Our starting design is a helical minibinder of 86 residues, modelled against the protein component of ribonuclease P from Alphaproteobacteria.

The target sequence is: MANALPSIKIRNDFINIAVKGKFSAQNGLILQAISNLNISKDIKTNKRIGITVTKKVGSAVVRNRCRRRLKAVANEIILYYGKDRADYVLIAKKETFKRKINLLKLDLKKALKELGFYKKFKN

The binder starts as: DDDDEEDGELLFIFAAALEEAYDQGINIEEVRSLVRRFAKRLSPGKREKFEARFERKVEKGPDVDELYENVMDIIDEFLEEEEEEE

Folding the sequences together gives this model.
């Protein structure tokens, strides 16, 4: 079972990132990010993710699939490549439903780099 | 007018944030505050049209549910205009 990032659950945190955060729109998703220096540095996981899929994207079946795909992509990419002490929200687009999963991962990496939230990490 | 691309994505982001806030409980003043704060991120031309539409349709909304739906309808109208370009 892969590690899972904690979820953003508080209304004000979602609002804060929408109003003040940076965003990058890619073909398969939109990434919002904001630094959250209130998270303790000694917490094992100090990044949080949120997944938002509006009704505009499609039916409940479509939205649930998009949510699952974005959650998987975020837990893989942001866990390893996202800067610490930050909140991330991924927003589904209509393309999220069918876009190849590896392309969604590339979308997210590119978005992280564009926003300055990509860890410069070489091994 | 040449910032339409960013405005469409901003409108989509705002719809997502407002829907989440509404689902968690929000009052009329909070909706008005969010709408005003988010409109400031739109390009000047789109902001002016959006604010005018908001003041006309939701100025006197008697409850939060009606205000929310009216704001979402306005957002949908602007998003439909963005989709015309394919």
């Amino acid at each position: 079972m892969a590690n899972a990032l904690p979820s953003i659950k508080i209304r004000n945190d979602f609002i804060n990132i929408a109003v003040k955060g940076k965003f990058s729109a890619q073909n398969g998703l939109i990434l919002q990010a904001i630094s959250n220096l209130n998270i303790s540095k000694d917490i094992k996981t100090n990044k949080r993710i949120g997944i938002t899929v509006t009704k505009k994207v499609g039916s409940a079946v479509v939205r649930n699939r998009c949510r699952r795909r974005l959650k998987a992509v975020a837990n893989e990419i942001i866990l390893y490549y996202g800067k610490d002490r930050a909140d991330y929200v991924l927003i589904a687009k209509k393309e999220t439903f069918k876009r190849k999963i590896n392309l969604l991962k590339l979308d997210l990496k590119k978005a992280l780099k564009e926003l300055g939230f990509y860890k410069k990490f070489k091994n | 007018d040449d910032d339409d691309e960013e405005d469409g994505e901003l409108l989509f982001i705002f719809a997502a944030a407002l829907e989440e806030a509404y689902d968690q409980g929000i009052n009329i003043e909070e909706v008005r505050s969010l709408v005003r704060r988010f409109a400031k991120r739109l390009s000047p031309g789109k902001r002016e049209k959006f604010e005018a539409r908001f003041e006309r349709k939701v100025e006197k909304g008697p409850d939060v549910d009606e205000l929310y739906e009216n704001v979402m309808d306005i957002i949908d109208e602007f998003l439909e205009e963005e989709e015309e370009e394919e």

The binder's first helix lies across target strand residues F23, I30 and I91. Its second helix meets the target helix running from R11 to V19, and its fourth reaches target K56. All structures and binding effects here are computed, not measured.

We begin with E6R, which is predicted to be helpful. Both side chains rest against target F23, so the contacts show no change. Arginine can pair favorably with an aromatic ring, which may explain the gain. This candidate becomes the current lead.

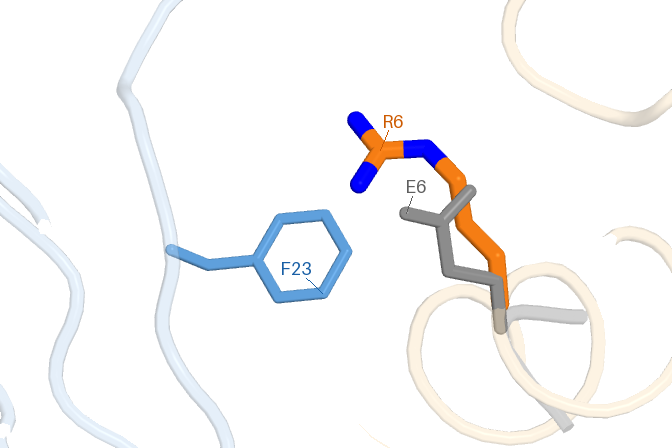
E6R beside target F23, with the old side chain in gray, the new one in orange and target residues in blue. In every panel, a dashed line is a polar contact in that particular model; the discussion ignores those that don't recur across predictions.

Next come L10F, E19Y and E30Q, together predicted to be strongly deleterious. The model cannot place this binder reliably. In the current lead, L10 touches target F23, E19 hydrogen-bonds to the backbone of target K55, and E30 forms a salt bridge with target R11. Disturbing any of these could be responsible, and we keep all three.

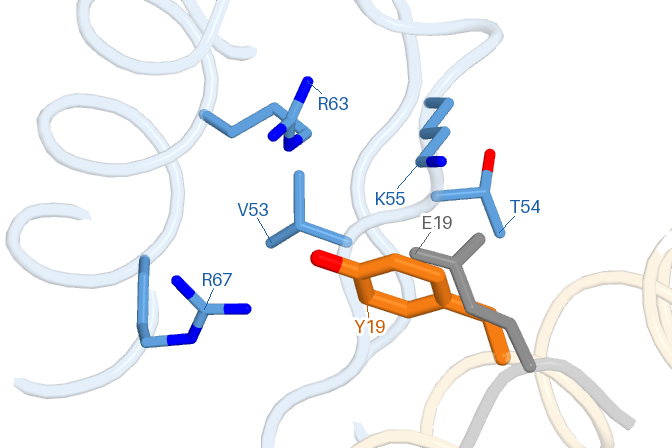
E19Y with target V53, T54, K55, R63 and R67.

With F12Y and Q24L, the binder is predicted to bind better. Tyrosine keeps the ring's contacts with target I30, K56 and I91 and adds a hydrogen bond to the backbone of target A92. Leucine gives up glutamine's bonds to the backbone of target K9 and R11, but gains a nonpolar neighbor in target F14 and bonds to R11 through its own backbone. Either replacement could help, and both carry forward.

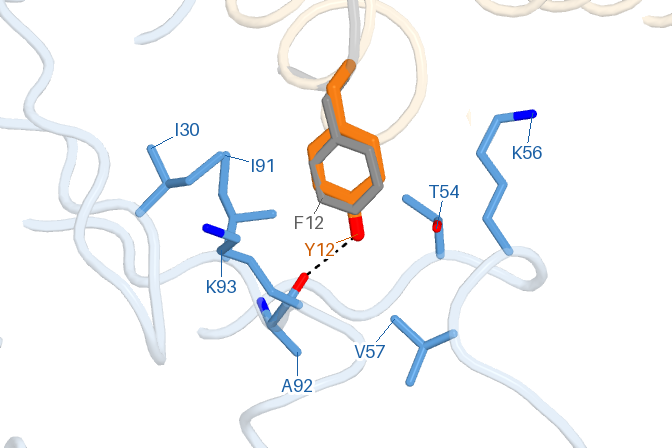
F12Y among target I30, T54, K56, V57, I91, A92 and K93.

The candidate combining E20D, R41F and L79M is far less likely to bind, by the model, and has no dependable placement. R41 had hydrogen-bonded to the backbone of target A18, V19 and G21, which a phenylalanine side chain cannot do. That is a plausible cause, though the other replacements also alter contacts, with target F14 and T52 and with target K56. The current lead stays.

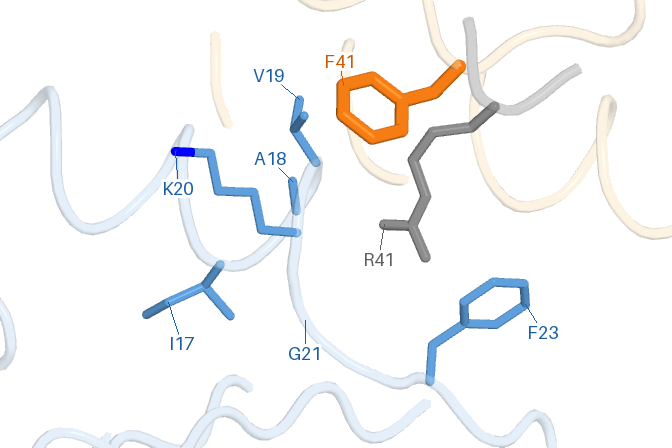
R41F near target I17 through G21 and F23.

D23A is predicted to be harmless. Neither side chain makes sustained contact with the target, although binder I26 loses touch with target R11. With nothing gained, we keep aspartate.

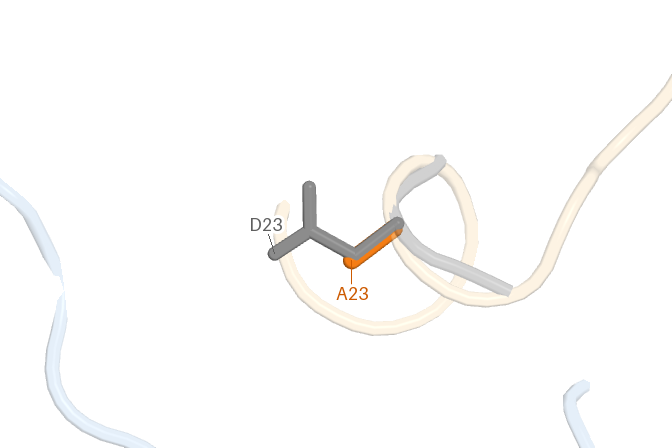
D23A, with no target residue close enough to draw.

Now take R6F, E20F and F38Y, which come out far behind in the prediction. The old residues met target F23, target F14 and T52, and, faintly, target A18 and V19. The new rings might crowd these sites, but without a trustworthy structure we cannot tell. None is retained.

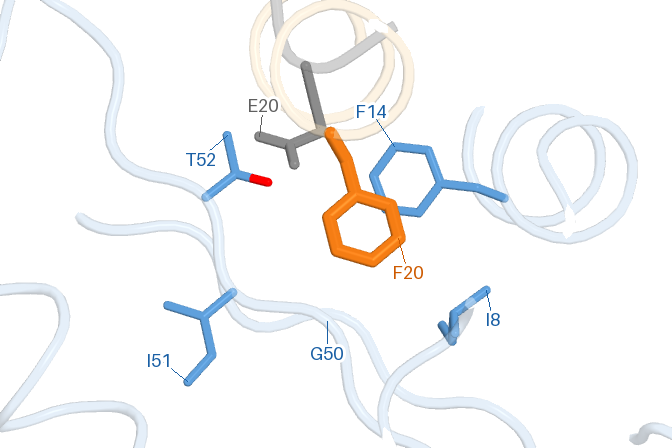
E20F with target I8, F14, G50, I51 and T52.

E20Q, A21L and Y68L together are predicted to be harmful. Q20 keeps target F14 but loses T52, while L21 extends from target I15 to R11 and F14. Position 68 remains off the interface. Meanwhile, binder L24 loses its backbone bond to target R11, and binder I13 and I26 each lose a contact. Leucine may be making room at its neighbors' expense, and we leave the current lead as it is.

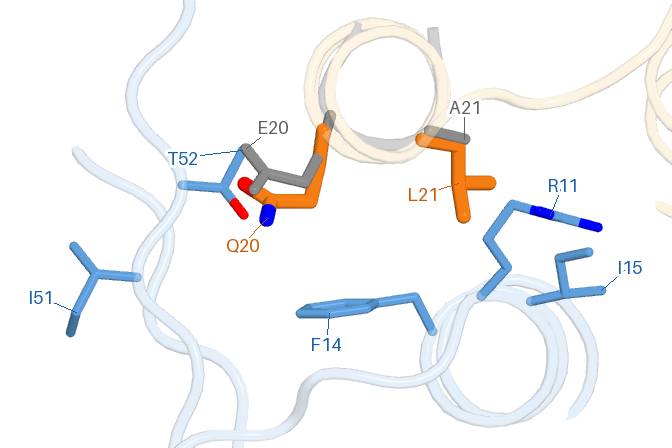
E20Q and A21L with target R11, F14, I15, I51 and T52.

E20Q appears again with A15F and F38M, and this candidate is more likely to bind, by the model. Alanine only grazed target T54 and K56, whereas phenylalanine lies against both, plausibly covering their nonpolar portions. Binder Y12 also gains a hydrogen bond to target T54. Q20 again loses target T52, and M38 stays marginal. The new ring is the likeliest contributor, though it is not tested alone. All three join the current lead.

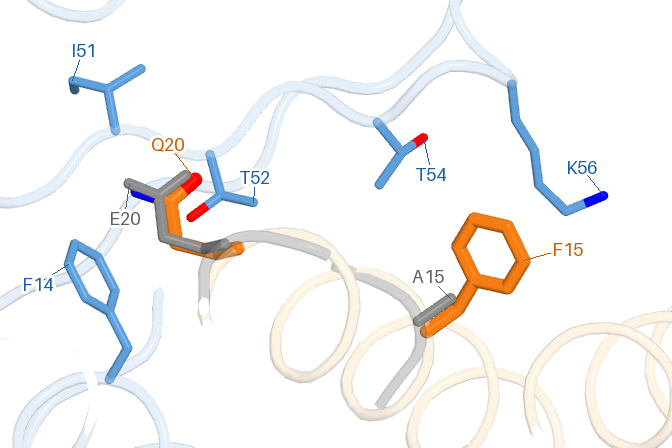
E20Q and A15F with target F14, I51, T52, T54 and K56.

L24I is predicted to bind worse. Isoleucine still meets target R11 and F14, but the backbone bond to R11 shifts to binder G25. Branching close to the backbone may suit this helix end less well, so leucine remains.

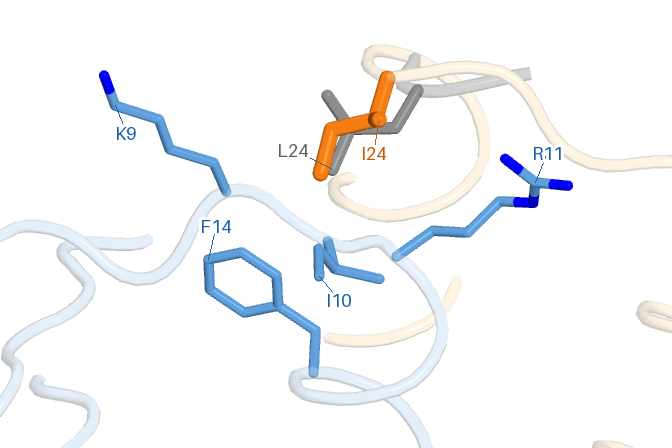
L24I beside target K9, I10, R11 and F14.

For F15S, E19K and R41P, the predicted effect is very harmful. Serine loses the ring's contact with target K56 and hardly reaches T54. Lysine loses the bond to target K55 and brings positive charge to a basic patch. Proline abandons all of arginine's target contacts and may distort the second helix. We cannot divide the blame, and we discard the set.

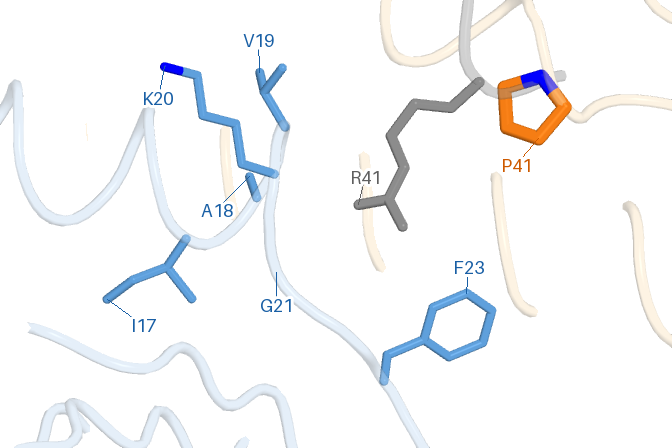
R41P near target I17 through G21 and F23.

L34F is predicted to be beneficial. Leucine touched target I15, while phenylalanine spans I15 and V19. Binder M38 now settles against target A18 and V19, and binder I26 against target I15. Fuller coverage of this hydrophobic helix face appears to outweigh two losses, binder Y12's bond to target T54 and binder I13's contact with target A18. We carry F34 forward.

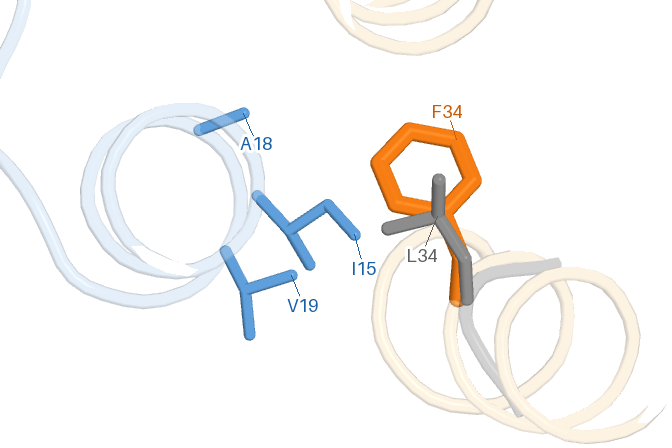
L34F facing target I15, A18 and V19.

Combining I13V, E19D and R37M gives a candidate predicted to bind much worse. Valine trades target I30 for Q32, and the shorter aspartate loses the backbone bond to target K55. Methionine keeps target V19 and removes a positive charge near target K20, but any relief is evidently insufficient. Binder M38 also loses its contacts. The current lead is unchanged.

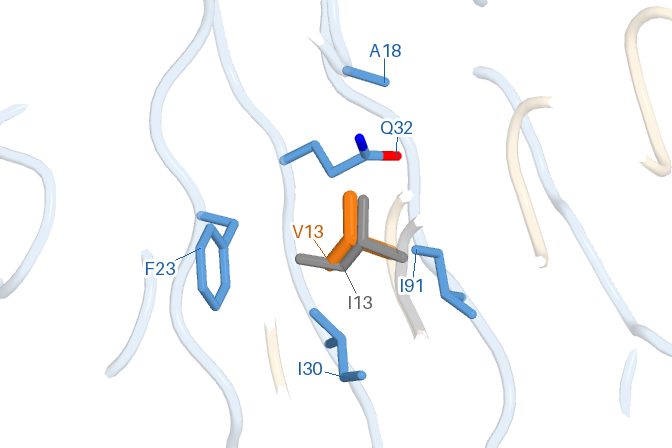
I13V among target A18, F23, I30, Q32 and I91.

R6I, E19D and N27D as a group are predicted to be highly deleterious. Isoleucine scarcely reaches target F23, position 27 stays peripheral to target R11, and binder M38 again loses contact. D19 once more lacks the bond to target K55. Since aspartate preserves the charge, this suggests that glutamate's length matters, although E19D is never tested alone. We retain none of them.

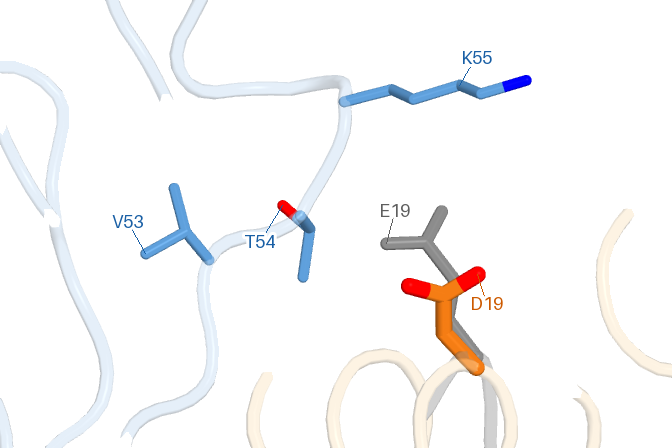
E19D beside target V53, T54 and K55.

The candidate with D3E, A21I and I26A comes out ahead in the prediction. Position 3 stays clear of the target. I21 adds target R11 to its contact with I15, while A26 withdraws from I15. Binder Q20 gains target T52 and binder F34 gains target A18, though Y12 loses target K56. Shrinking position 26 may leave room for a larger residue at 21, which the earlier A21L candidate perhaps lacked. All three enter the current lead.

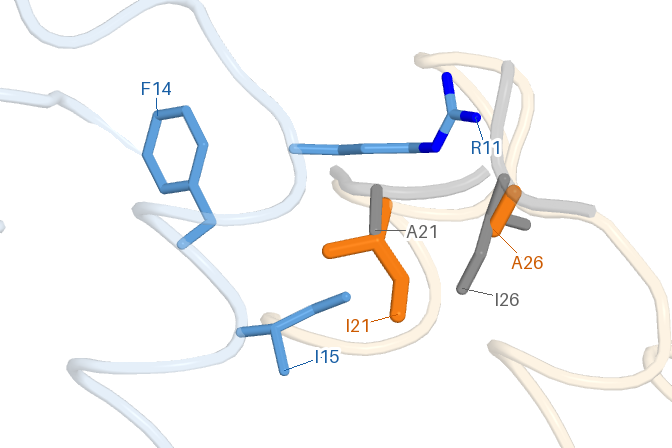
A21I and I26A with target R11, F14 and I15.

Reversing an earlier replacement, Y12F is predicted to be neutral. The ring keeps target I30 and T54 but loses I91 and the bond to the A92 backbone. The hydroxyl therefore seems dispensable here, hinting that Q24L may account for the earlier gain. Tyrosine stays.

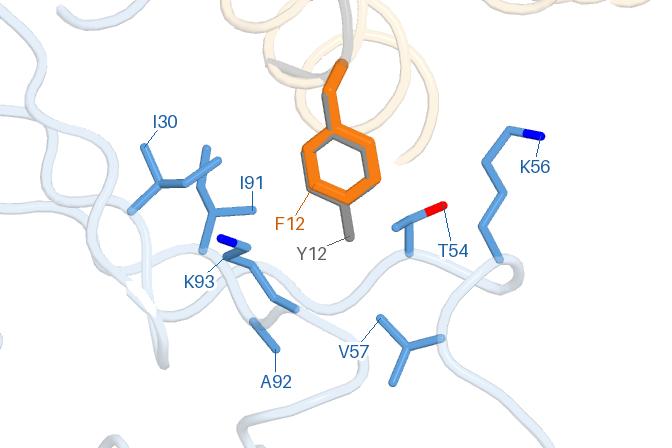
Y12F among target I30, T54, K56, V57, I91, A92 and K93.

With E9Q, predicted binding is about the same. Glutamine keeps target A25 and adds F23, suggesting that neither the charge nor the extra contact matters much. We keep glutamate.

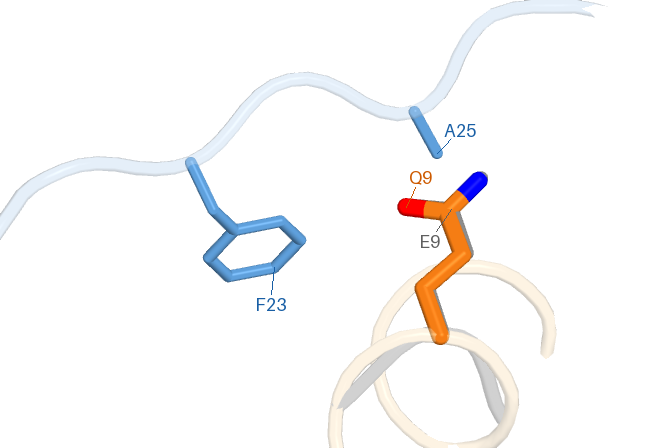
E9Q beside target F23 and A25.

The best design overall carries D3E, E6R, F12Y, A15F, E20Q, A21I, Q24L, I26A, L34F and F38M. It is predicted to bind far better than the start, with a confidently modelled interface.

Its sequence is: DDEDERDGELLYIFFAALEQIYDLGANIEEVRSFVRRMAKRLSPGKREKFEARFERKVEKGPDVDELYENVMDIIDEFLEEEEEEE

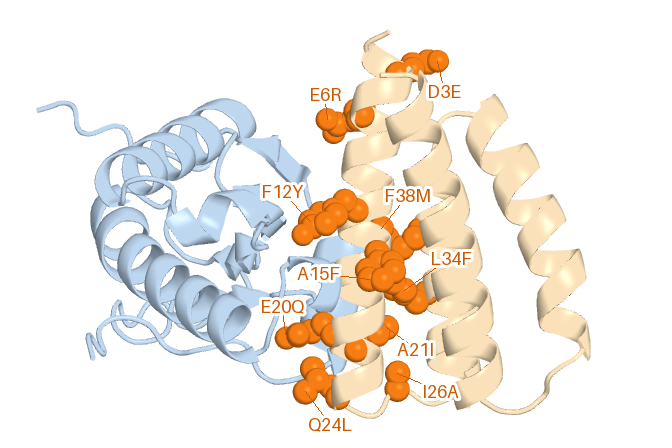
The final complex, with the target in pale blue, the binder in pale orange and side chains that differ from the start as orange spheres.

So what does this target want? The predictions favor broad nonpolar coverage. On the binder's first helix, that means L10 and I13 against target F23, either aromatic tried at 12 against target I30, and F15 over target T54 and K56. Around the target helix from R11 to V19, they favor L24 and F34, supported by M38 and by I21 alongside a small residue at 26.

Long polar side chains complete the modelled interface. Binder R6 lies by target F23, Q20 meets target F14 and T52, E19 and R41 bond to the target backbone, and E30 and D76 pair with target R11 and K56.

The predictions argue against isoleucine at 24. They also discourage replacing E19 or R41, shortening I13, or putting aspartate or phenylalanine at 20, though that evidence comes only from combined replacements. Added bulk appears most useful where it covers open nonpolar surface and leaves the neighboring backbone bonds to the target largely intact.